# Shaping an antibody interface against a UPF0033 domain

The target is a UPF0033 domain-containing protein from Clostridia, and the sequence used may be just one domain of it. The site spans an exposed strand, its neighbouring strands, a helix and nearby loops. The binder is an antibody Fv. All structures here are modelled, so every effect on binding is a prediction and not a measurement.

Target sequence: MIWELISFGEICPLPLLKAIEKYKKMEKGDVLKIVVDHSCSLKNIQEYFLKLNCSVEIDEVLNGVWEIYIKK

Starting design: VH: EVQLVESGGGLVKPGGSLRLSCAASGFTFSDAEMNWVRQAPGKGLEWVGRIESKSSGSPTDYAAPVKGRFTISRDDSKNTLYLQMNSLKSEDTAVYYCTTIEEDEEEDIIYSYWGQGTLVTVSS VL: QSVLTQPPSVSGAPGQRVTISCTGSSSNPRRLGNVYWYQQLPGTAPKLIIYGIDKRASGVPDRFSASKSGPSASLAITGLQAEDEADYYCQSNRFKDGIGWVFGTGTKVTVL

This is the structural model for those sequences.
């Protein structure tokens, strides 16, 4: 199952906190797609989920807009 | 100790079919995501597909070159992973490995296990 | 469709340092998430040596290290030894068009 979080115009730590809340509801093998437009959010989301040994893919889809994929 | 043992490889003509098996032991097979990876002679590693754990409903994903021709399944009562290969082409010639990654959450360590592979040759 | 590009070969004398690059494909080269590294000795199955970005797998000596910067990852082997002669592959995860793995093109390390 793919979960989505779109977080334009939001600054740290709000996108991370929302991502954590959705992640808790996910089942093993689900993927969370997060869209952010602030580099601080990209960094703290990546750091948090890498510490959990989650599989993470990052794609800059437009200049200054990132998609982050996290598999539980 | 963890073991993965592939079998079912052999010589097959183009357009033919073959079914590979991967016998697993030493871990809780039903909890594991299982992957197939192939390696053509003298070439690099190529991911073929995956099947997720039983508790996740065992969804599958495939690499583009094999999608629609290959089917991954699992029999958790027999601790066995399968790869059904149909409409085989010469470019499917490879050693096929089954592989899994296990996480030890207490030690924060990831383990990777691979079988020794089984050779599939597709030739006229 | 995605490709991780590695140099076909690198070489070094015993005791030297070699590095292997792993760069995302030209179609989407912007960032890498997790990067895994595998060692494949001749005639054997691959063995995981690095996971996450830079974590060594169990039993892997500390002369193996890895890093990532933007679209590129790098594996370094210091104190090169004869037993390090092998093929090395990077691997990343892809989720955009289904869940999967992408392997690098592979690098042969030669010990002179």
């Amino acid at each position: 199952m793919i979960w989505e979080l779109i977080s334009f115009g939001e600054i740290c730590p709000l996108p991370l906190l929302k991502a954590i809340e959705k992640y808790k509801k996910m089942e093993k093998g689900d993927v969370l797609k997060i869209v952010v437009d602030h580099s601080c959010s990209l960094k703290n989301i990546q750091e948090y989920f890498l510490k959990l040994n989650c599989s993470v893919e990052i794609d800059e889809v437009l200049n200054g807009v990132w998609e982050i994929y996290i598999k539980k | 100790e963890v073991q993965l043992v592939e079998s079912g490889g052999g010589l097959v003509k183009p357009g033919g079919s073959l079914r590979l098996s991967c016998a697993a032991s030493g871990f809780t097979f039903s909890d594991a995501e299982m992957n197939w990876v192939r390696q053509a002679p003298g070439k690099g590693l190529e991911w073929v597909g995956r099947i997720e754990s039983k508790s996740s409903g065992s969804p599958t994903d495939y690499a583009a070159p094999v999608k629609g021709r290959f089917t991954i399944s699992r029999d958790d009562s027999k601790n066995t992973l399968y790869l059904q290969m149909n409409s085989l082409k010469s470019e499917d010639t490879a050693v096929y490995y089954c592989t899994t990654i296990e996480e030890d959450e207490e030690e924060d360590i990831i383990y990777s296990y691979w079988g020794q592979g089984t050779l599939v040759t597709v030739s006229s | 469709q995605s490709v991780l590009t590695q140099p076909p070969s690198v070489s070094g004398a015993p005791g030297q340092r070699v590095t292997i690059s792993c760069t995302g494909s030209s179609s989407n080269p912007r960032r890498l998430g997790n990067v895994y590294w595998y060692q494949q000795l001749p005639g054997t199955a691959p063995k995981l040596i690095i996971y996450g970005i830079d974590k060594r797998a169990s039993g892997v000596p500390d002369r193996f290290s890895a890093s990532k910067s933007g679209p590129s990852a790098s594996l370094a082997i210091t104190g090169l030894q004869a037993e390090d002669e092998a093929d090395y592959y990077c691997q990343s995860n892809r989720f955009k068009d289904g869940i999967g793995w992408v392997f690098g093109t592979g690098t042969k390390v030669t010990v002179l």

H: and L: mark the binder's heavy and light chains, numbered sequentially along each chain. Residues without a prefix belong to the target. Each variant is made from, and compared with, the best design so far, called the template.

## The exposed strand and the lysines beside it

In CDR-L3, L:N93 hydrogen-bonds to S55 and rests against it, while L:F95 covers V31, S55, V56, E57, Y69 and K71. What does L:N93Y/L:F95L do?

Predicted binding is greatly improved, and this variant becomes the template. The tyrosine stays against S55 without the hydrogen bond. The leucine keeps every phenylalanine contact except V31, including a backbone hydrogen bond to E57. Leucine may fit this surface more comfortably, but the two swaps cannot be credited separately.

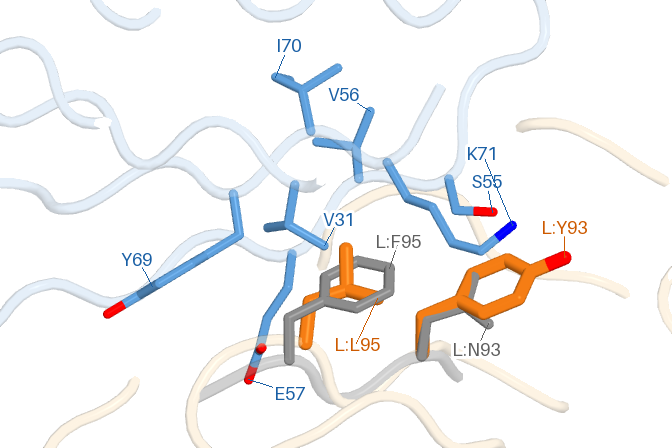
L:F95L and L:N93Y beside S55, V56, E57, Y69 and K71, with old side chains gray, new ones orange and target residues blue. Dashes in these pictures mark polar contacts in a single prediction; the text follows the consensus of the predictions, so the two can differ.

The backbone of H:D31, in CDR-H1, hydrogen-bonds to K28, and L:L95 lies across S55 to E57, Y69 and K71. How does H:D31S/L:L95F compare?

Predicted affinity decreases sharply. The serine hardly reaches K28, while the phenylalanine regains V31 but loses V56. This fits a preference for leucine at L:95, although the lost K28 bond could also be responsible.

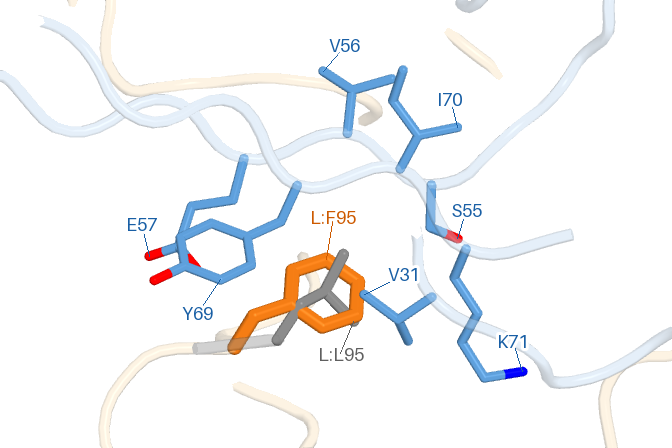
L:L95F near V31, S55, V56, E57, Y69 and K71.

H:R50, in CDR-H2, puts a positive charge close to the positive K71. What follows from H:R50H?

The swap is predicted to impair binding severely. Histidine only grazes K71, and a salt bridge between L:R94 and E57 disappears. Since relieving repulsion would ordinarily help, the arginine may have a structural job, perhaps positioning H:E33 and H:E52, which both pair with K71.

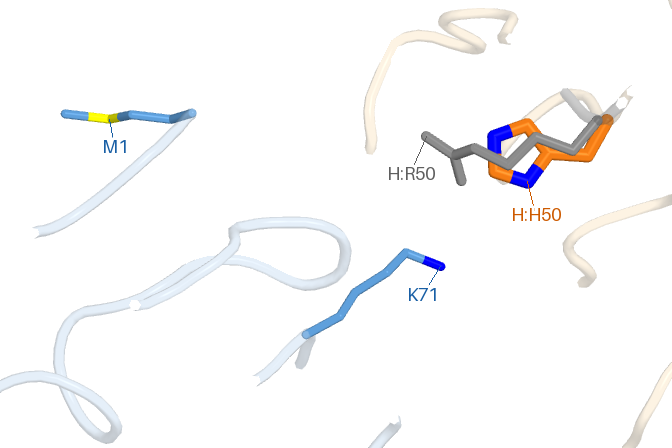
H:R50H with target residues M1 and K71.

L:N34, in CDR-L1, touches L50 and hydrogen-bonds to the backbone of C54 and V56. L:L95 sits over the same strand. What happens with L:N34E/L:L95K?

Predicted binding is greatly reduced, and the complex cannot be modelled reliably. Both swaps put a charge where a neutral residue fits closely, so the cost of shedding its water is a plausible cause.

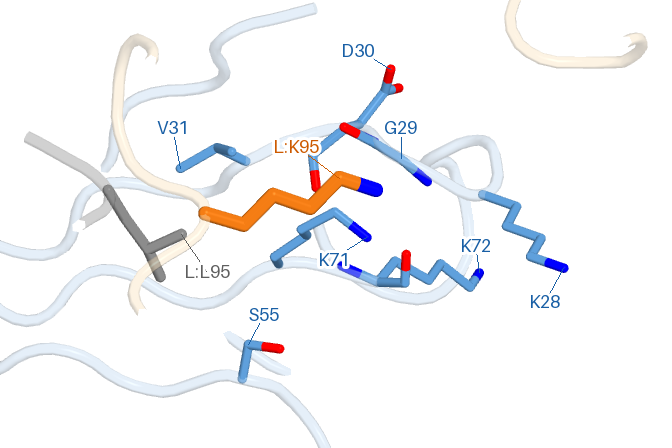
L:L95K laid onto the template's pose, near K28, V31, S55 and K71.

## The loops and the rim

H:S53 in CDR-H2 brushes K28, H:I110 in CDR-H3 rests on N53, and L:P29 in CDR-L1 skims D59 and E60. What is the effect of H:S53D/H:I110T/L:P29M?

Predicted affinity decreases steeply, with no dependable pose. Threonine offers N53 less surface, and replacing proline may loosen its loop, but the cause remains unresolved.

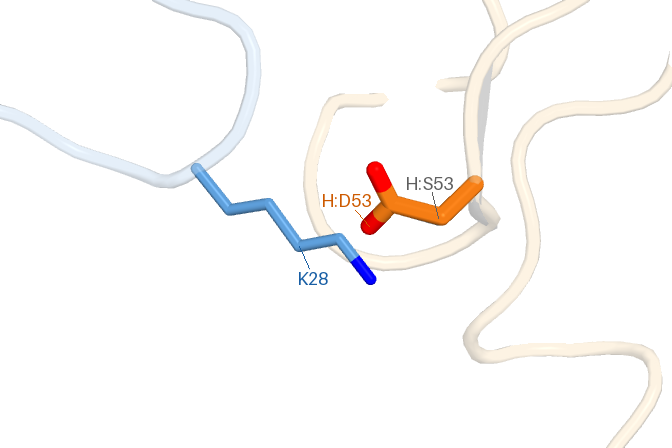
H:S53D laid onto the template's pose, beside K28.

The framework residue L:Y51 makes only glancing contact with N53, while L:L95 covers the strand and Y69. How does L:Y51H/L:L95N fare?

Predicted binding is much reduced, and the binder's placement is uncertain. Asparagine is close to leucine in size but polar, so L:95 may need a nonpolar surface. The histidine could contribute too.

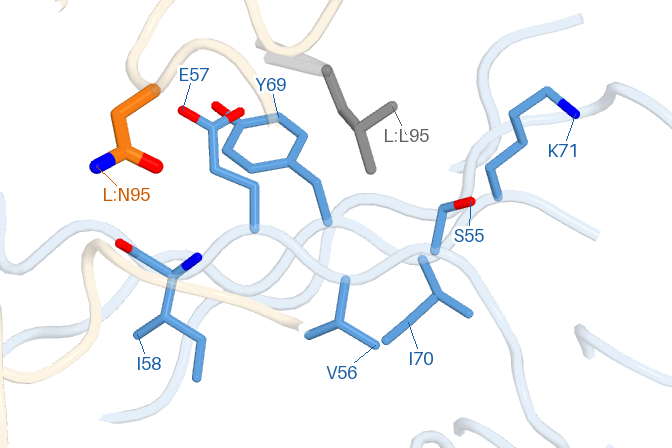
L:L95N laid onto the template's pose, near S55, V56, E57 and Y69.

H:R50 neighbours K71. In CDR-L3, L:K96 forms a salt bridge with E67, leans on Y69 and bonds to E57 through its backbone. What comes of H:R50D/L:K96L?

The pair is predicted to impair binding heavily, leaving no trustworthy pose. Leucine cannot form the salt bridge. Aspartate might attract K71, but it also adds negative charge to a region already holding H:E33 and H:E52.

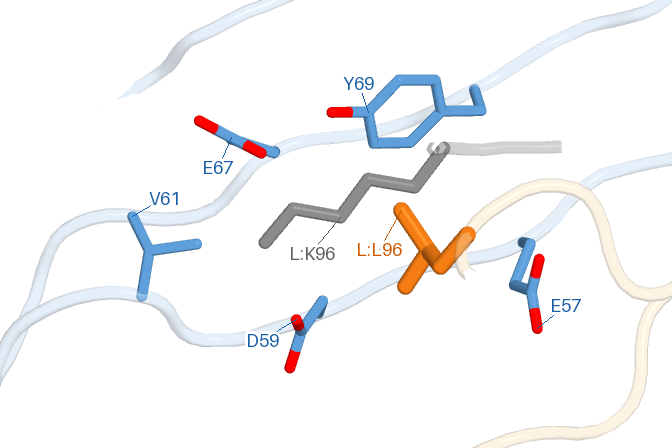
L:K96L near E57, D59, E67 and Y69.

## Around S55 and K28

L:N34 bonds to the backbone of C54 and V56, and L:Y93 lies against S55. What does L:N34W/L:Y93R bring?

Predicted affinity decreases greatly, and no convincing complex emerges. Tryptophan may be too bulky for so close an approach to the backbone, and arginine may be repelled by K71.

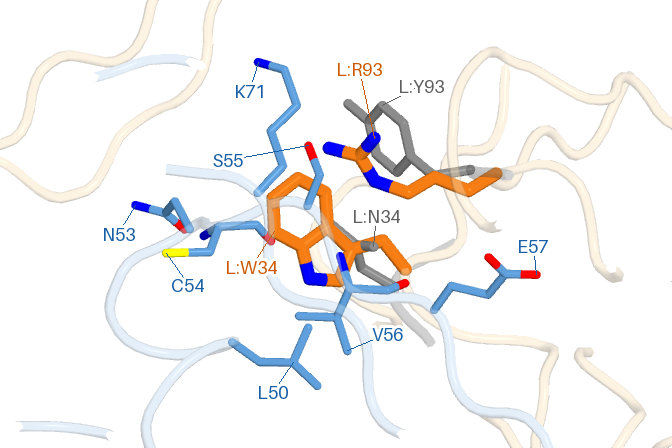
L:N34W and L:Y93R laid onto the template's pose, near L50, C54, S55, V56 and K71.

H:D31 reaches K28 through a backbone hydrogen bond. What does H:D31N do by itself?

Predicted binding is essentially unchanged, and the template stays. Asparagine keeps the same bond, which suggests that the aspartate's charge matters little here.

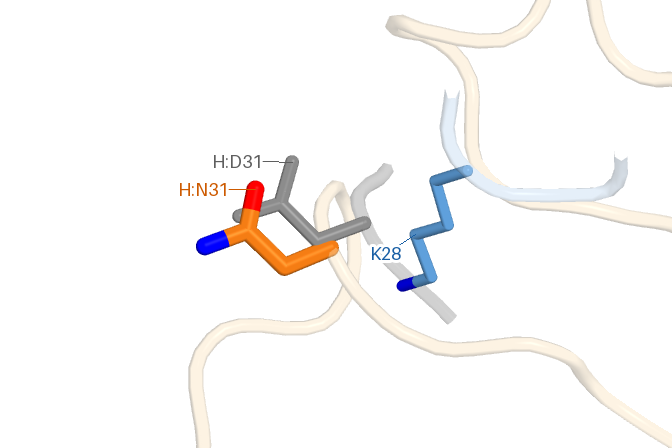
H:D31N beside K28.

H:S56, in CDR-H2, hydrogen-bonds to the backbone of K28. L:Y51 grazes N53, and L:Y93 contacts S55. How does H:S56I/L:Y51W/L:Y93K perform?

Predicted binding is strongly reduced, with the pose left in doubt. Isoleucine lacks serine's hydroxyl, and the other swaps add bulk and charge. Any of these could be responsible.

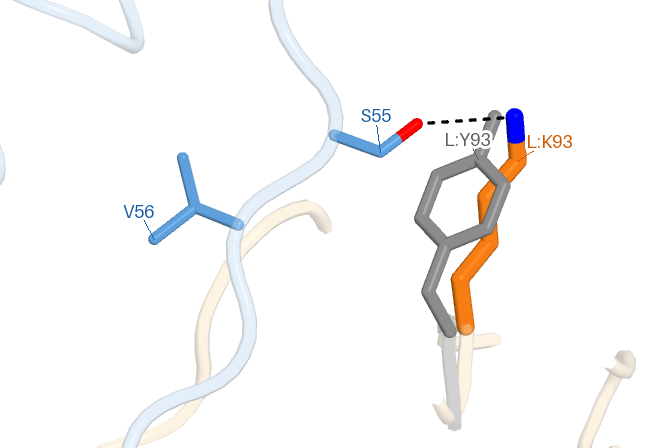
L:Y93K beside S55 and V56.

L:R31, in CDR-L1, lies against L42 and I58, while H:S56 bonds to K28 and L:Y93 touches S55. What about H:S56I/L:R31K/L:Y93K?

This variant is predicted to impair binding substantially. L:K31 keeps both contacts and L:K93 hydrogen-bonds to S55, but H:I56 merely rests against K28. The links from H:E103 to N53 and from L:R94 to E57 are lost. H:S56I and L:Y93K, shared with the previous variant, are the natural suspects, though neither is tested alone.

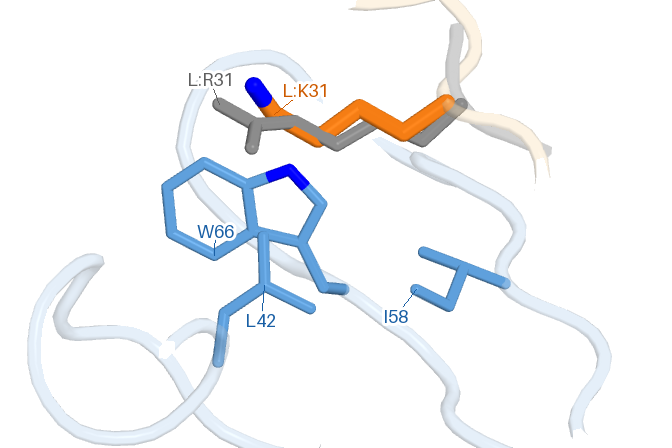
L:R31K near L42, I58 and W66.

## Where the helix meets the strand

L:N34 touches L50 as well as bonding to the backbone of C54 and V56. What is the result of L:N34S?

Predicted affinity increases, making this the template. Serine gives up L50 but keeps the hydrogen bonds, including the one between its own backbone and that of V56. L:K55, in CDR-L2, now bonds to N53 and the backbone of K51. A small polar residue probably lets the surfaces settle together, consistent with the losses in variants carrying glutamate or tryptophan here.

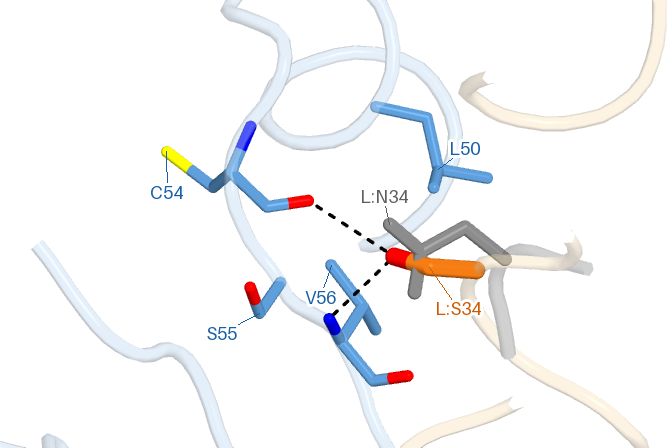
L:N34S near L50, C54, S55 and V56.

H:E33, in CDR-H1, forms a salt bridge with K71, and L:K55 bonds to K51 and N53. L:Y93 now hydrogen-bonds to S55 as well as touching it. What does H:E33Q/L:K55D/L:Y93T do?

Predicted binding is reduced by a wide margin. Glutamine keeps only a hydrogen bond to K71, and aspartate makes no lasting target contact. Threonine touches S55 and bonds to the backbone of V56, which apparently cannot offset the losses.

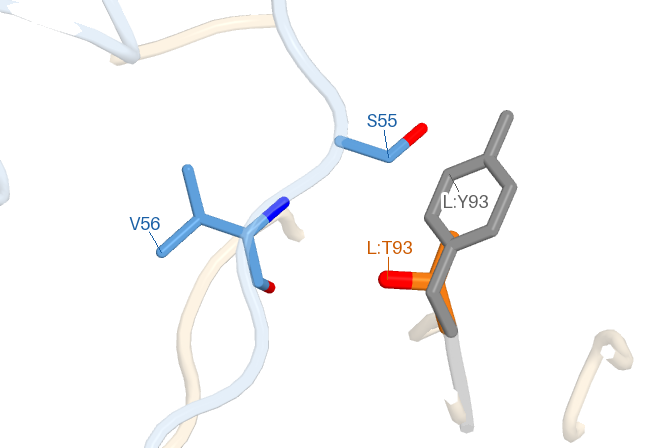
L:Y93T beside S55 and V56.

L:Y93 both rests on S55 and hydrogen-bonds to it. How does L:Y93L alone compare?

Predicted affinity decreases. Leucine keeps the contact but cannot make the bond, suggesting that a polar group is useful here. That bond seems insufficient in itself, since an earlier lysine variant makes it too.

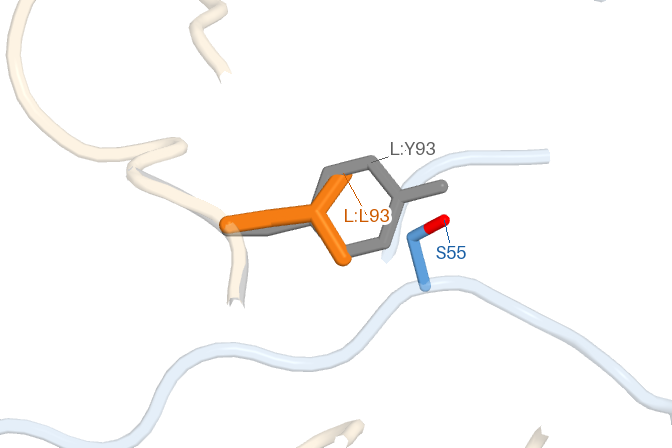
L:Y93L beside S55.

H:D31 bonds to K28, L:L32 in CDR-L1 brushes Q46 and I58, and L:L95 covers the strand. What follows from H:D31N/L:L32W/L:L95R?

Predicted binding is severely reduced, and no reliable pose is found. H:D31N is neutral on an earlier template, so the likelier causes are tryptophan's bulk and a charge at L:95.

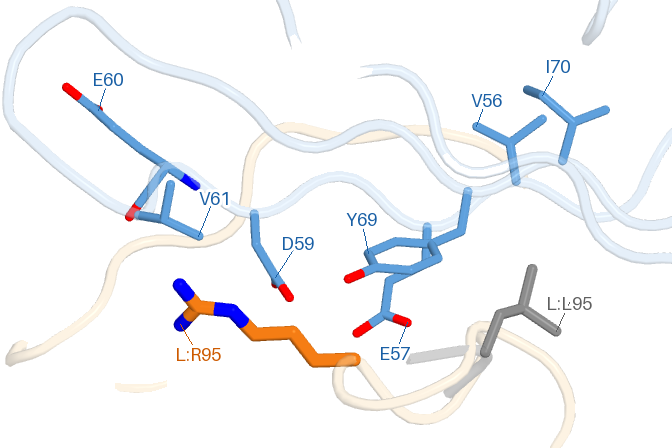
L:L95R laid onto the template's pose, near V56, E57, D59 and Y69.

L:G33, in CDR-L1, lies just within reach of L50, V56 and I58, while L:I53, in CDR-L2, rests on L50. What is the effect of L:G33V/L:I53M?

The swaps are predicted to impair binding greatly. Valine contacts Q46, L50, V56 and I58, but methionine finds no stable partner. Hydrogen bonds vanish between the L:S34 and V56 backbones, from L:K55 to K51, and from L:K68 to Q46. Valine may wedge the loop out of position, though the lost isoleucine contact could also matter.

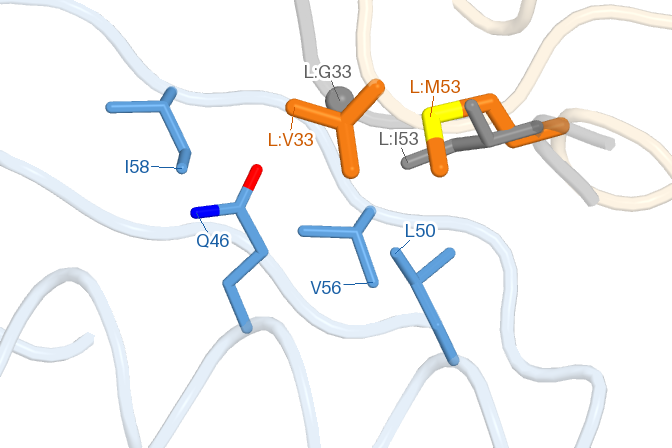
L:G33V and L:I53M near Q46, L50, V56 and I58.

L:P29 skims E60, L:R31 lies on L42 and I58, and L:Y93 touches and bonds to S55. How does L:P29S/L:R31H/L:Y93N fare?

Predicted binding is improved, and this variant becomes the template. Serine has no persistent target contact, while histidine and asparagine preserve their predecessors' contacts. L:Y51 settles against N53 and L:L95 reaches I70, although L:S34 loses its bond to C54. Histidine may suit the nonpolar L42 and I58 better than charged arginine, but no swap is isolated.

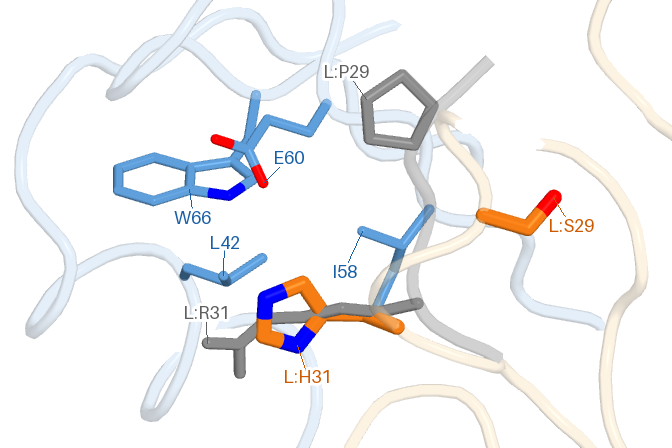
L:R31H and L:P29S near L42, I58, E60 and W66.

## What the target asks of a binder

That last variant is the best overall, with a confidently modelled interface and predicted binding greatly improved over the start. It carries L:P29S/L:R31H/L:N34S/L:F95L, with L:93 back to its original asparagine.

Final design: VH: EVQLVESGGGLVKPGGSLRLSCAASGFTFSDAEMNWVRQAPGKGLEWVGRIESKSSGSPTDYAAPVKGRFTISRDDSKNTLYLQMNSLKSEDTAVYYCTTIEEDEEEDIIYSYWGQGTLVTVSS VL: QSVLTQPPSVSGAPGQRVTISCTGSSSNSRHLGSVYWYQQLPGTAPKLIIYGIDKRASGVPDRFSASKSGPSASLAITGLQAEDEADYYCQSNRLKDGIGWVFGTGTKVTVL

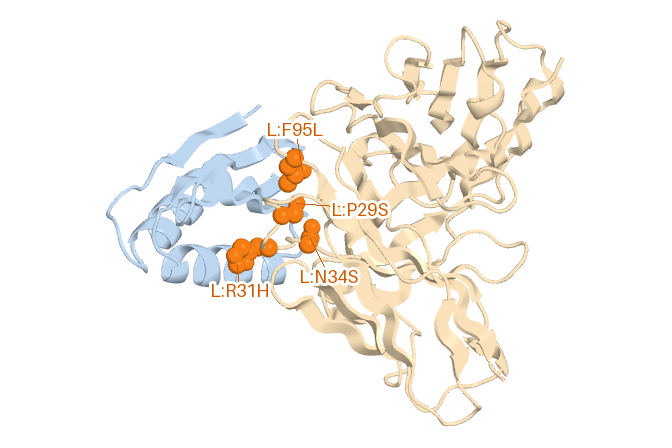
The whole final complex, with the target pale blue, the binder pale orange and side chains that differ from the start as orange spheres.

The predictions favor a binder anchored on the strand from S55 to I58. That means a small polar residue at L:34 bonding to the V56 backbone, a neutral hydrogen-bonding residue at L:93 facing S55, and, on evidence from combined swaps, leucine at L:95 reaching across to Y69, I70 and K71. Toward the helix, they favor histidine at L:31 against L42 and I58, glycine at L:33, and isoleucine at L:53 against L50.

Around this core, they favor keeping the polar partners: H:E33 and H:E52 for K71, L:K96 for D59 and E67, L:K55 for K51 and N53, and H:S56 for K28. H:R50 is favored despite its like charge, while H:31 accepts aspartate or asparagine.

The predictions weigh against replacing H:R50 or putting leucine at L:93. Less certainly, because the swaps come in combinations, they also disfavor added bulk at L:32 to L:34, charge at L:34, L:93 or L:95, and trading established hydrogen bonds for extra nonpolar contact.